The target is a minor capsid protein from Amycolatopsis, possibly a single domain of it.

Target sequence: MADDFDAALDAFDDAIRAGLVRGVQEVTEDLKRESQNLVPYDQGDLSRSAKTSMDTSGPTVQGAVSYDTAYAVRQHEETTWRHQDGRTAKYLATPLRANSGRYQEHIAQAIQTETE

Starting nanobody binder, numbered sequentially along its chain: QVQLVESGGGSVQAGGSLRLSCVASGDTSGFIYVGWFRQAPGKEREGVAALKIKSGSAYYADSVKGRFTVSLDNAKNTVYLQMNSLKPEDTALYYCAAIDARRVILRGSSGANYWGQGTQVTVSA

Computed backbone of the complex, before any changes:
């Protein structure tokens, strides 16, 4: 039982989620690049092992960068950032902390774009 | 830090008009949607009208189309709900709500980040 208003709310929700997914994906790729810039040049195999991944199956949208230990960039309820620690943690934690404000704003801009 | 404050409620006879105001204070630069909801005693809260901030597109519940108009005054950070041809069935507590792109909630439908305290509208037969 949906009127035009209910349909509009569903469309609003879909647009917000699309912007959130794209925004998280884009900042996750940027984190990968920023992290790779910190890997010592003579560790090319480590740097080449960097991968991004996304989990959009639940109520949060999460992006992760991993070498041999995953770091997660995610949004939950508010813009809440988490990362998992590991052997390469400083190569991920440092750029994540340095860029966290910029990433939050980028995600908001992606949402604003999708909800226009 | 953002606050929404409604005003303009009151009592009116059927067929009358009221204009509700919702003044937003604080940083509203991330707002993407604003809207009006209402809740009558013993009933679930229901949507009344919504407005996309950027485009100005407005959406209305079927029960109020043609009678209510939502609008935005950006200079005053104020959202209005003009309510004409009021009916006793419009009696409710009316809430203003907003969604901010920097603080979105993904659980369920688009949850509003900010809600006002509500303003009572009472329409007597």
């Amino acid at each position: 039982m949906a009127d035009d208003f209910d349909a509009a709310l569903d469309a609003f929700d879909d647009a917000i989620r699309a912007g959130l997914v794209r925004g998280v994906q884009e900042v996750t790729e940027d984190l990968k690049r920023e992290s790779q810039n910190l890997v010592p040049y003579d560790q090319g195999d480590l740097s080449r092992s960097a991968k991004t991944s996304m989990d959009t199956s639940g109520p949060t949208v999460q992006g992760a960068v991993s070498y041999d230990t995953a770091y997660a960039v995610r949004q939950h309820e508010e813009t809440t950032w988490r990362h998992q620690d590991g052997r390469t943690a400083k190569y991920l934690a440092t750029p994540l902390r340095a860029n966290s404000g910029r990433y939050q704003e980028h995600i908001a801009q992606a949402i604003q774009t999708e909800t226009e | 830090q953002v606050q929404l404050v409604e005003s303009g409620g009151g009592s009116v006879q059927a067929g009358g008009s009221l204009r509700l105001s919702c003044v937003a204070s604080g940083d509203t630069s991330g707002f993407i949607y604003v809207g009006w909801f209402r809740q009558a005693p013993g009933k679930e809260r229901e949507g009344v009208a919504a407005l996309k901030i950027k485009s100005g597109s407005a959406y209305y519940a079927d029960s109020v189309k043609g009678r209510f108009t939502v609008s935005l005054d950006n200079a005053k950070n104020t959202v209005y709900l003009q309510m004409n041809s009021l009916k006793p069935e419009d009696t409710a507590l009316y809430y203003c709500a907003a969604i901010d792109a920097r603080r979105v909630i993904l659980r369920g439908s688009s949850g509003a980040n900010y809600w006002g305290q509500g303003t009572q509208v009472t329409v007597s037969a």

All structures and effects on binding described here are a structure prediction model's presumably reasonable guesses, and none has been measured.

What do p.Ile99Tyr, p.Arg103Tyr and p.Leu106Glu do in the binder's CDR3?

Prediction: The modelled interface deteriorates relative to the parent, the best design so far. Tyr99 adds target Phe12 to its contact with Ile16, but Glu106 gives up leucine's packing against target Leu20, Pro59 and Thr60. Binder Tyr33 and Ala50 also lose contacts, which may contribute. Position 103 has no stable partner either way.

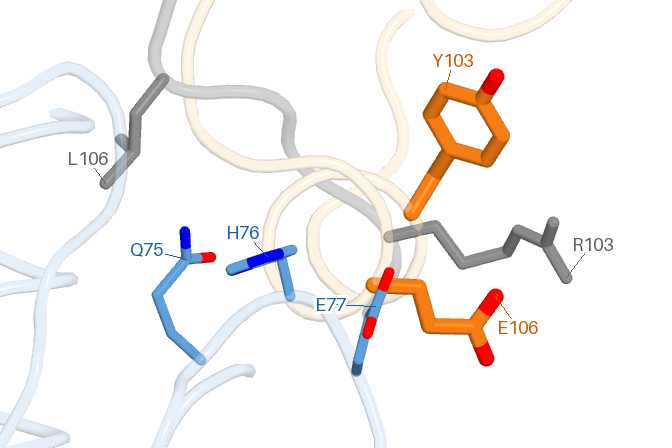
p.Leu106Glu and p.Arg103Tyr near target Gln75, His76 and Glu77, with old side chains gray, new ones orange and target residues blue. The close-ups each come from a single predicted structure, whose polar contacts are dashed; the text goes by what most predictions agree on, which may be fewer bonds.

How does the binder fare with p.Tyr59Met in CDR2 and p.Leu106Met in CDR3?

Prediction: This mutant is expected to bind more weakly. Met59 keeps target Ala8 but trades Phe12 for Phe5, and Met106 settles against nothing. Both new side chains are hydrophobic, but flexible methionine may fit less snugly than those it replaces.

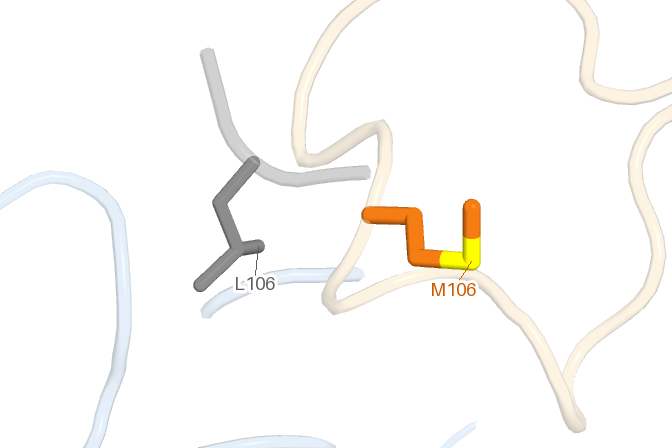
p.Leu106Met, with the old binder overlaid on the new pose and no target residue near enough to draw.

What comes of p.Gly30Lys and p.Tyr33Phe in CDR1, with p.Gly108Ser in CDR3?

Prediction: Binding weakens in the model. Lys30 gains a salt bridge to target Glu105 and a hydrogen bond to Gln112. Phe33, however, keeps Phe12 while exchanging target Ile16 and Thr115 for Leu9, and Ser108 loses a faint touch on Asp13. Rearranged packing may outweigh the polar gains.

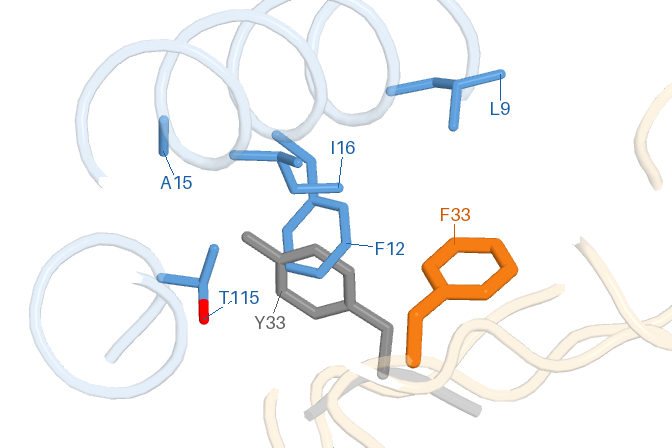
p.Tyr33Phe among target Leu9, Phe12, Ile16 and Thr115.

What happens with p.Lys54Arg in CDR2 and p.Arg107Gly in CDR3?

Prediction: The modelled interface is about as good as the parent's. Where lysine only rested against target Glu116, Arg54 forms a salt bridge with it and hydrogen-bonds to Gln112. Gly107 merely grazes target Asp13. The added bonds bring no net benefit in this pair.

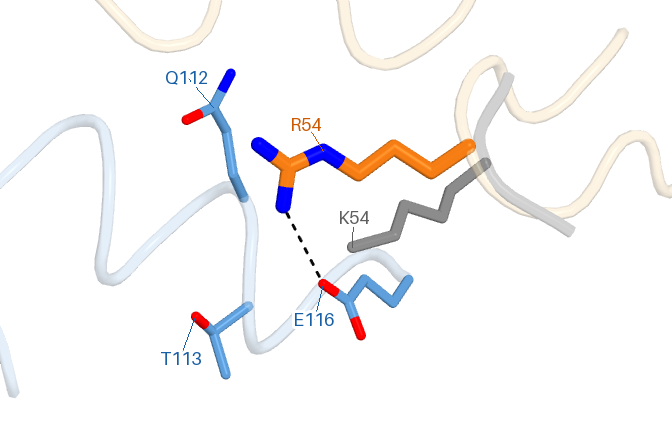
p.Lys54Arg beside target Gln112, Thr113 and Glu116.

What is the effect of two tyrosines in CDR3, p.Leu106Tyr and p.Arg107Tyr?

Prediction: Expected binding is essentially unchanged. Tyr106 swaps leucine's packing for a hydrogen bond to target Gln104, while position 107 still has no lasting contact. The packing of binder Leu106 therefore seems replaceable.

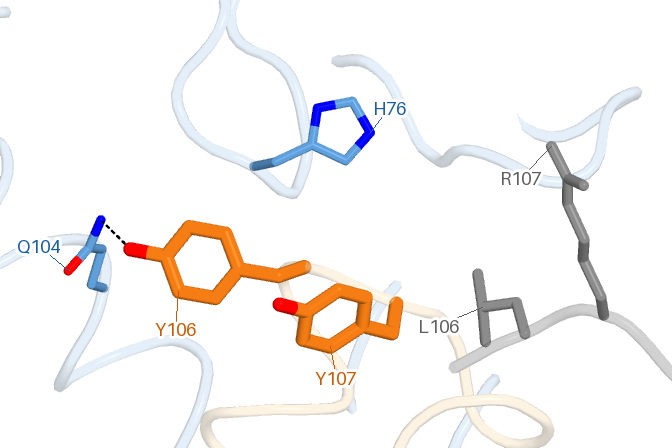
p.Leu106Tyr and p.Arg107Tyr near target His76 and Gln104, with the old binder overlaid.

How does CDR1's p.Tyr33Asn combine with CDR3's p.Ile99Leu and p.Ala101Trp?

Prediction: The trio is predicted to weaken binding. Asn33 retains only target Phe12, and Leu99 moves from Ile16 to Phe12. Trp101 keeps target Ala108 and Ile111, but the pose shifts, and binder residues 29, 32 and 101 all lose target Gln112. Tryptophan may be too bulky to lie against this helix.

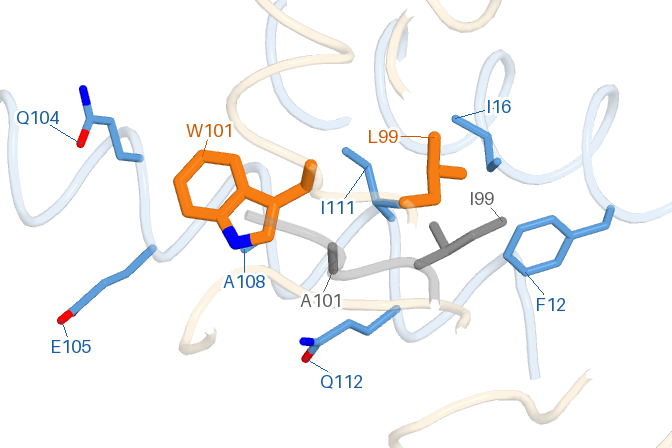
p.Ala101Trp and p.Ile99Leu with target Phe12, Ile16, Ala108, Ile111 and Gln112.

What follows from p.Tyr33Val in CDR1 and p.Ala50Trp in CDR2?

Prediction: The modelled interface deteriorates. Trp50 adds target Ala8 and Leu9 to alanine's Phe5 and Phe12, but Val33 reaches only Phe12, and binder Tyr59 loses that ring. The tryptophan may gain its contacts by crowding its neighbours.

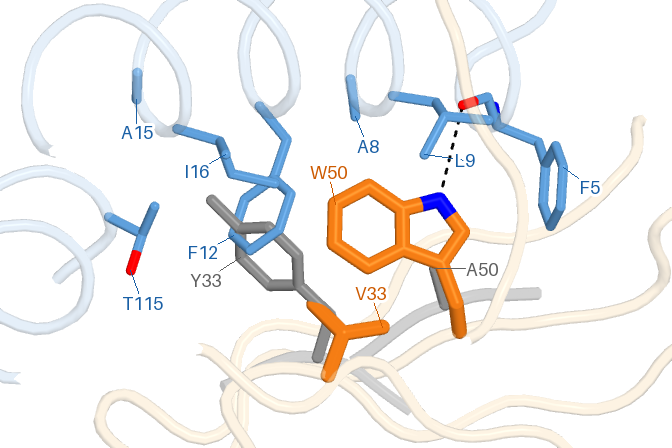
p.Ala50Trp and p.Tyr33Val with target Phe5, Ala8, Leu9, Phe12 and Ile16.

What do the positive charges of p.Gly108Arg and p.Ser109Lys do in CDR3?

Prediction: They leave computed binding much as it was. Like the residues they replace, both only brush target Asp13, with Lys109 also skimming Asp10. Opposite charges lie close, but no salt bridge forms.

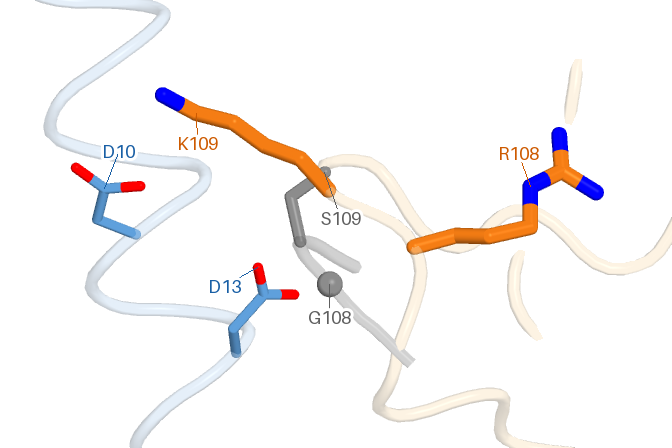
p.Ser109Lys and p.Gly108Arg near target Asp10 and Asp13.

How does CDR2 respond to p.Ala50Leu and p.Tyr59Lys?

Prediction: Weaker binding is expected. Leu50 keeps target Phe5 and Lys59 keeps Ala8, but both let go of Phe12. Lysine's charged tip is probably a poor substitute for an aromatic ring beside this hydrophobic patch, though the leucine may share responsibility.

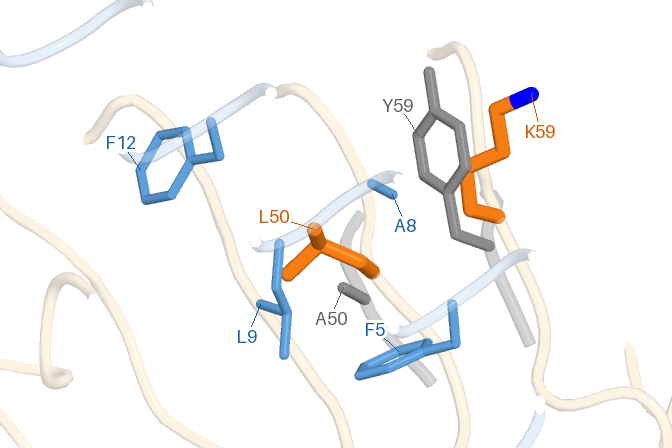
p.Ala50Leu and p.Tyr59Lys with target Phe5, Ala8, Leu9 and Phe12.

What results from p.Tyr33Leu in CDR1 and p.Val104Ile in CDR3?

Prediction: The modelled interface improves, and this mutant becomes the parent. Ile104 loses valine's backbone hydrogen bond to target Gln75 but now spans Ile16 and Ile111, linking two target helices. Leu33 touches only target Phe12, which binder Ile32 also picks up as Ala50 and Tyr59 release it. Similar trimming at 33 accompanied earlier setbacks, so the extra carbon at 104 is a plausible, though unisolated, source of the gain.

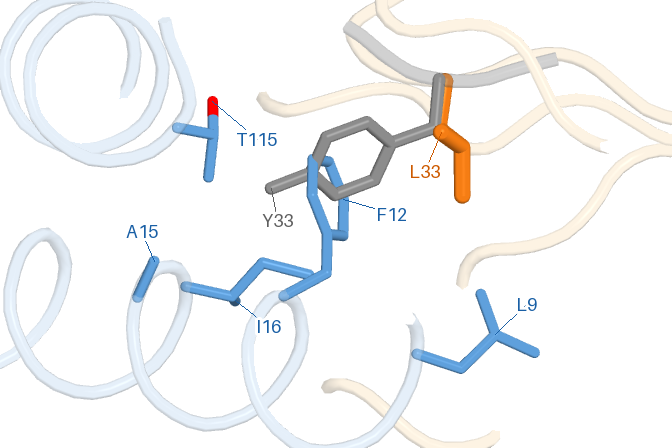
p.Tyr33Leu among target Leu9, Phe12, Ile16 and Thr115.

What about p.Lys54Arg in CDR2, this time with p.Ile105Val in CDR3?

Prediction: The pair is predicted to strengthen binding and is carried forward. Arg54 lies against target Gln112 as well as Glu116, and binder Lys52 gains a hydrogen bond to the Glu116 backbone. The smaller Val105 keeps isoleucine's contacts with target Gln104, Ile107 and Ala108. Since Arg54 brought no gain in its earlier pairing, it cannot simply take the credit.

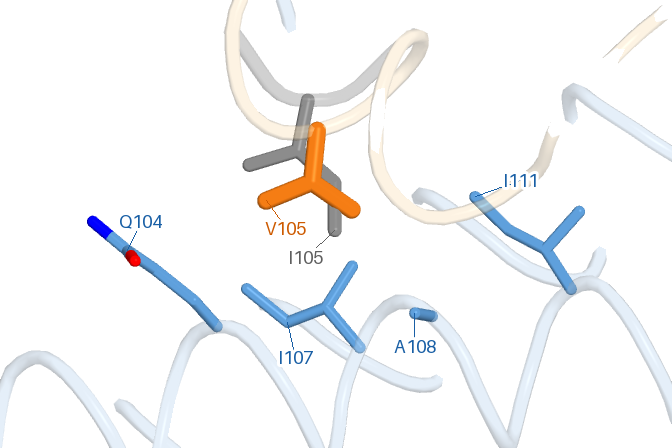
p.Ile105Val against target Gln104, Ile107, Ala108 and Ile111.

Do p.Ile104Leu and p.Leu106Ala in CDR3 make a difference?

Prediction: The modelled interface holds steady, and the parent stays. Leu104 keeps target Ile16 but loses Ile111, so touching both is apparently not essential. Leu106 only grazes target Gln104 in this parent, leaving little for alanine to lose.

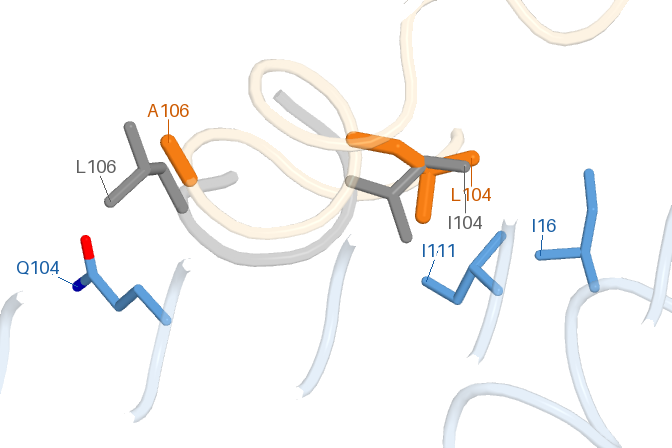
p.Ile104Leu and p.Leu106Ala with target Ile16, Gln104 and Ile111.

What happens when CDR2's p.Arg54Lys accompanies CDR3's p.Ile99Val?

Prediction: Computed binding weakens. Lys54 keeps target Glu116 but loses Gln112, and binder Lys52 loses its hydrogen bond to the Glu116 backbone. Position 99, already in slight contact with target Phe12 and Ile16, now skims only Ile16. Either shortening could contribute.

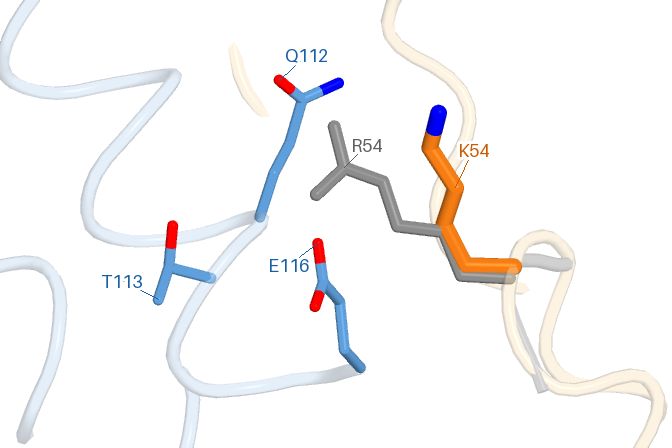
p.Arg54Lys beside target Gln112, Thr113 and Glu116.

How do p.Ala101Tyr and p.Ile104Val in CDR3 affect the complex?

Prediction: The modelled interface deteriorates sharply. Tyr101 trades target Ile111 for Gln112, and Val104 loses Ile16. In CDR1, Ser29 loses its backbone hydrogen bond to target Gln112, and Ile32 leaves both Gln112 and Ile16. The echo of the Trp101 mutant suggests that a large ring here pries CDR1 away, although neither ring was tested alone.

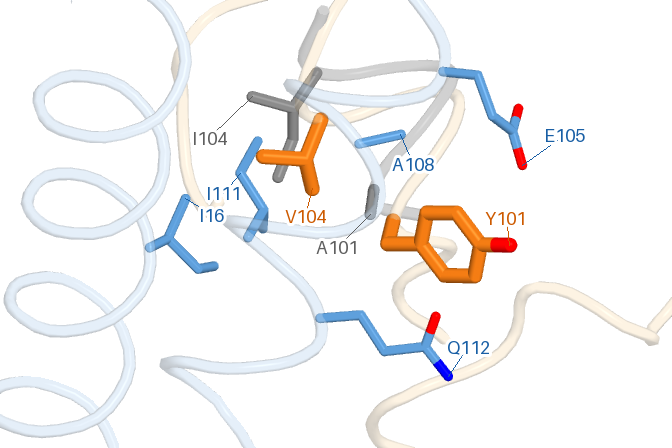
p.Ala101Tyr and p.Ile104Val with target Ile16, Ala108, Ile111 and Gln112.

What do p.Ile99Arg, p.Arg103Glu and p.Ser109Asn do together in CDR3?

Prediction: Binding is expected to strengthen, and all three pass into the new parent. Arg99 replaces marginal hydrophobic contacts with a salt bridge to target Asp13. Asn109 hydrogen-bonds to the same aspartate and rests against Ile16, where serine had no stable contact. Position 103 remains out of contact. Satisfying Asp13 from two positions is the likeliest explanation.

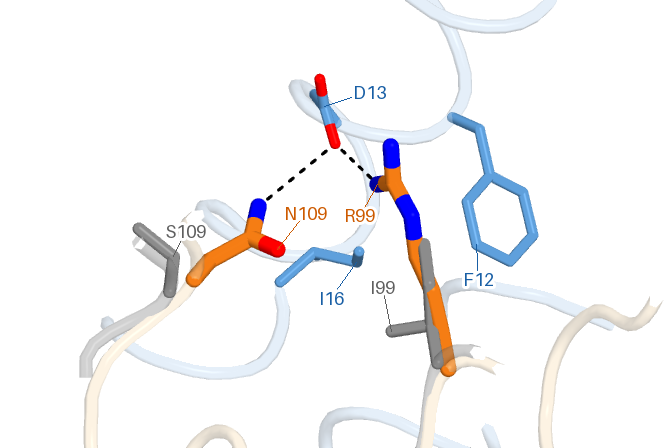
p.Ile99Arg and p.Ser109Asn with target Phe12, Asp13 and Ile16.

How does p.Arg54Lys in CDR2 fare alongside p.Leu106Arg in CDR3?

Prediction: Modelled binding scarcely changes, so the parent is kept. Lys54 still touches target Glu116 but loses Gln112 and the salt bridge this parent makes to Glu116. Arg106 just brushes target His76, and binder Arg102 gains contact with Glu105. Arginine at 54 thus appears dispensable here.

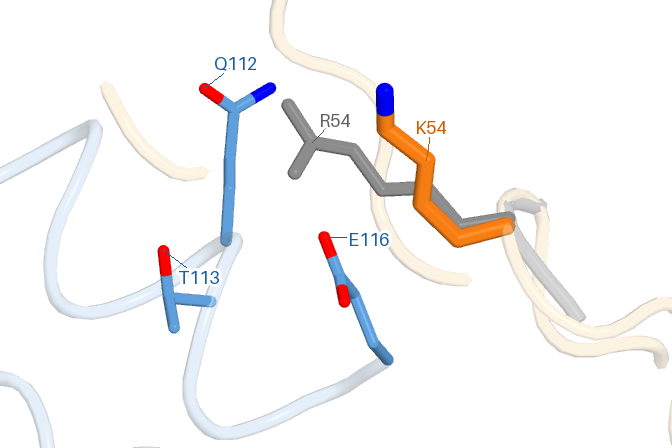
p.Arg54Lys near target Gln112, Thr113 and Glu116.

What is the result of p.Arg54Ser in CDR2 with p.Ile104Phe in CDR3?

Prediction: These substitutions are predicted to weaken binding. Ser54 loses target Gln112 and the Glu116 salt bridge. Phe104 adds target Leu20 to Ile16 and Ile111, while binder Asn109 loses Ile16. Lysine at 54 shed the same contacts without evident cost, so the problem may be the missing positive charge or the bulkier ring at 104.

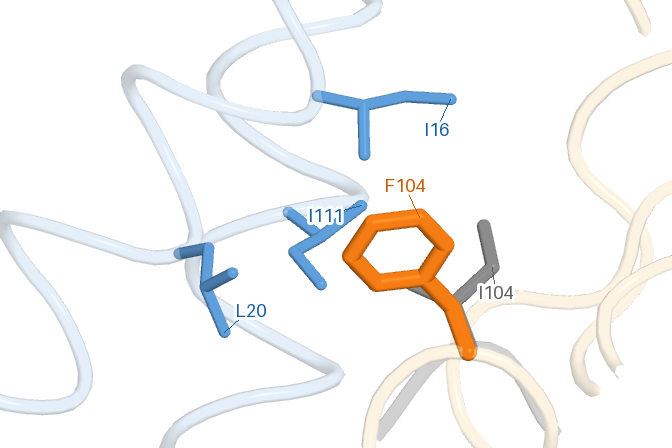
p.Ile104Phe against target Ile16, Leu20 and Ile111.

What changes with p.Gly30Ser in CDR1 and p.Ile53Thr in CDR2?

Prediction: The modelled interface is neither better nor worse, and the parent stands. Ser30 grazes target Gln112 just as glycine does, and position 53 has no lasting contact with either side chain.

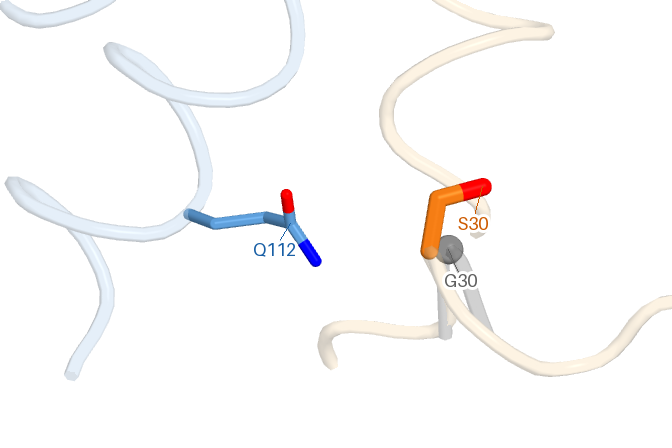
p.Gly30Ser beside target Gln112.

Which design comes out best overall?

Prediction: The best carries p.Tyr33Leu, p.Lys54Arg, p.Ile99Arg, p.Arg103Glu, p.Val104Ile, p.Ile105Val and p.Ser109Asn. Its interface is confidently modelled and far better than the starting one.

Final sequence: QVQLVESGGGSVQAGGSLRLSCVASGDTSGFILVGWFRQAPGKEREGVAALKIRSGSAYYADSVKGRFTVSLDNAKNTVYLQMNSLKPEDTALYYCAARDAREIVLRGNSGANYWGQGTQVTVSA

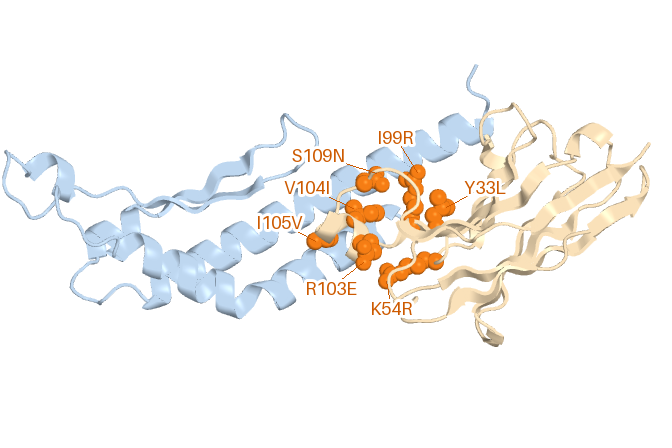
The final complex, with the target pale blue, the binder pale orange and side chains that differ from the start as orange spheres.

What does this target want from a binder?

The predictions favor moderately sized hydrophobic side chains against its helices. Binder Ile32 and Leu33 cover target Phe12, while Ala50 and Tyr59 meet Phe5 and Ala8. Isoleucine at 104 spans target Ile16 and Ile111, with leucine tolerated, and Ala101 and Val105 lie close against the helix around target Ala108.

Around this core, they favor polar partners positioned to make real bonds. Binder Arg99 and Asn109 engage target Asp13, Arg102 pairs with Glu105, and framework Lys65 pairs with Asp4. Binder Lys52 and a long positive residue at 54 attend to target Glu116, while the Ser29 backbone holds Gln112.

They disfavor mutants with large rings at binder 101, bigger residues at 50, or methionine or lysine at 59, though each was tested alongside other substitutions. Binder positions 53, 103 and 106 to 108 offer little contact in the improved design. Extra contacts or nearby opposite charges are not enough by themselves, especially when a substitution dislodges the neighbours that already fit.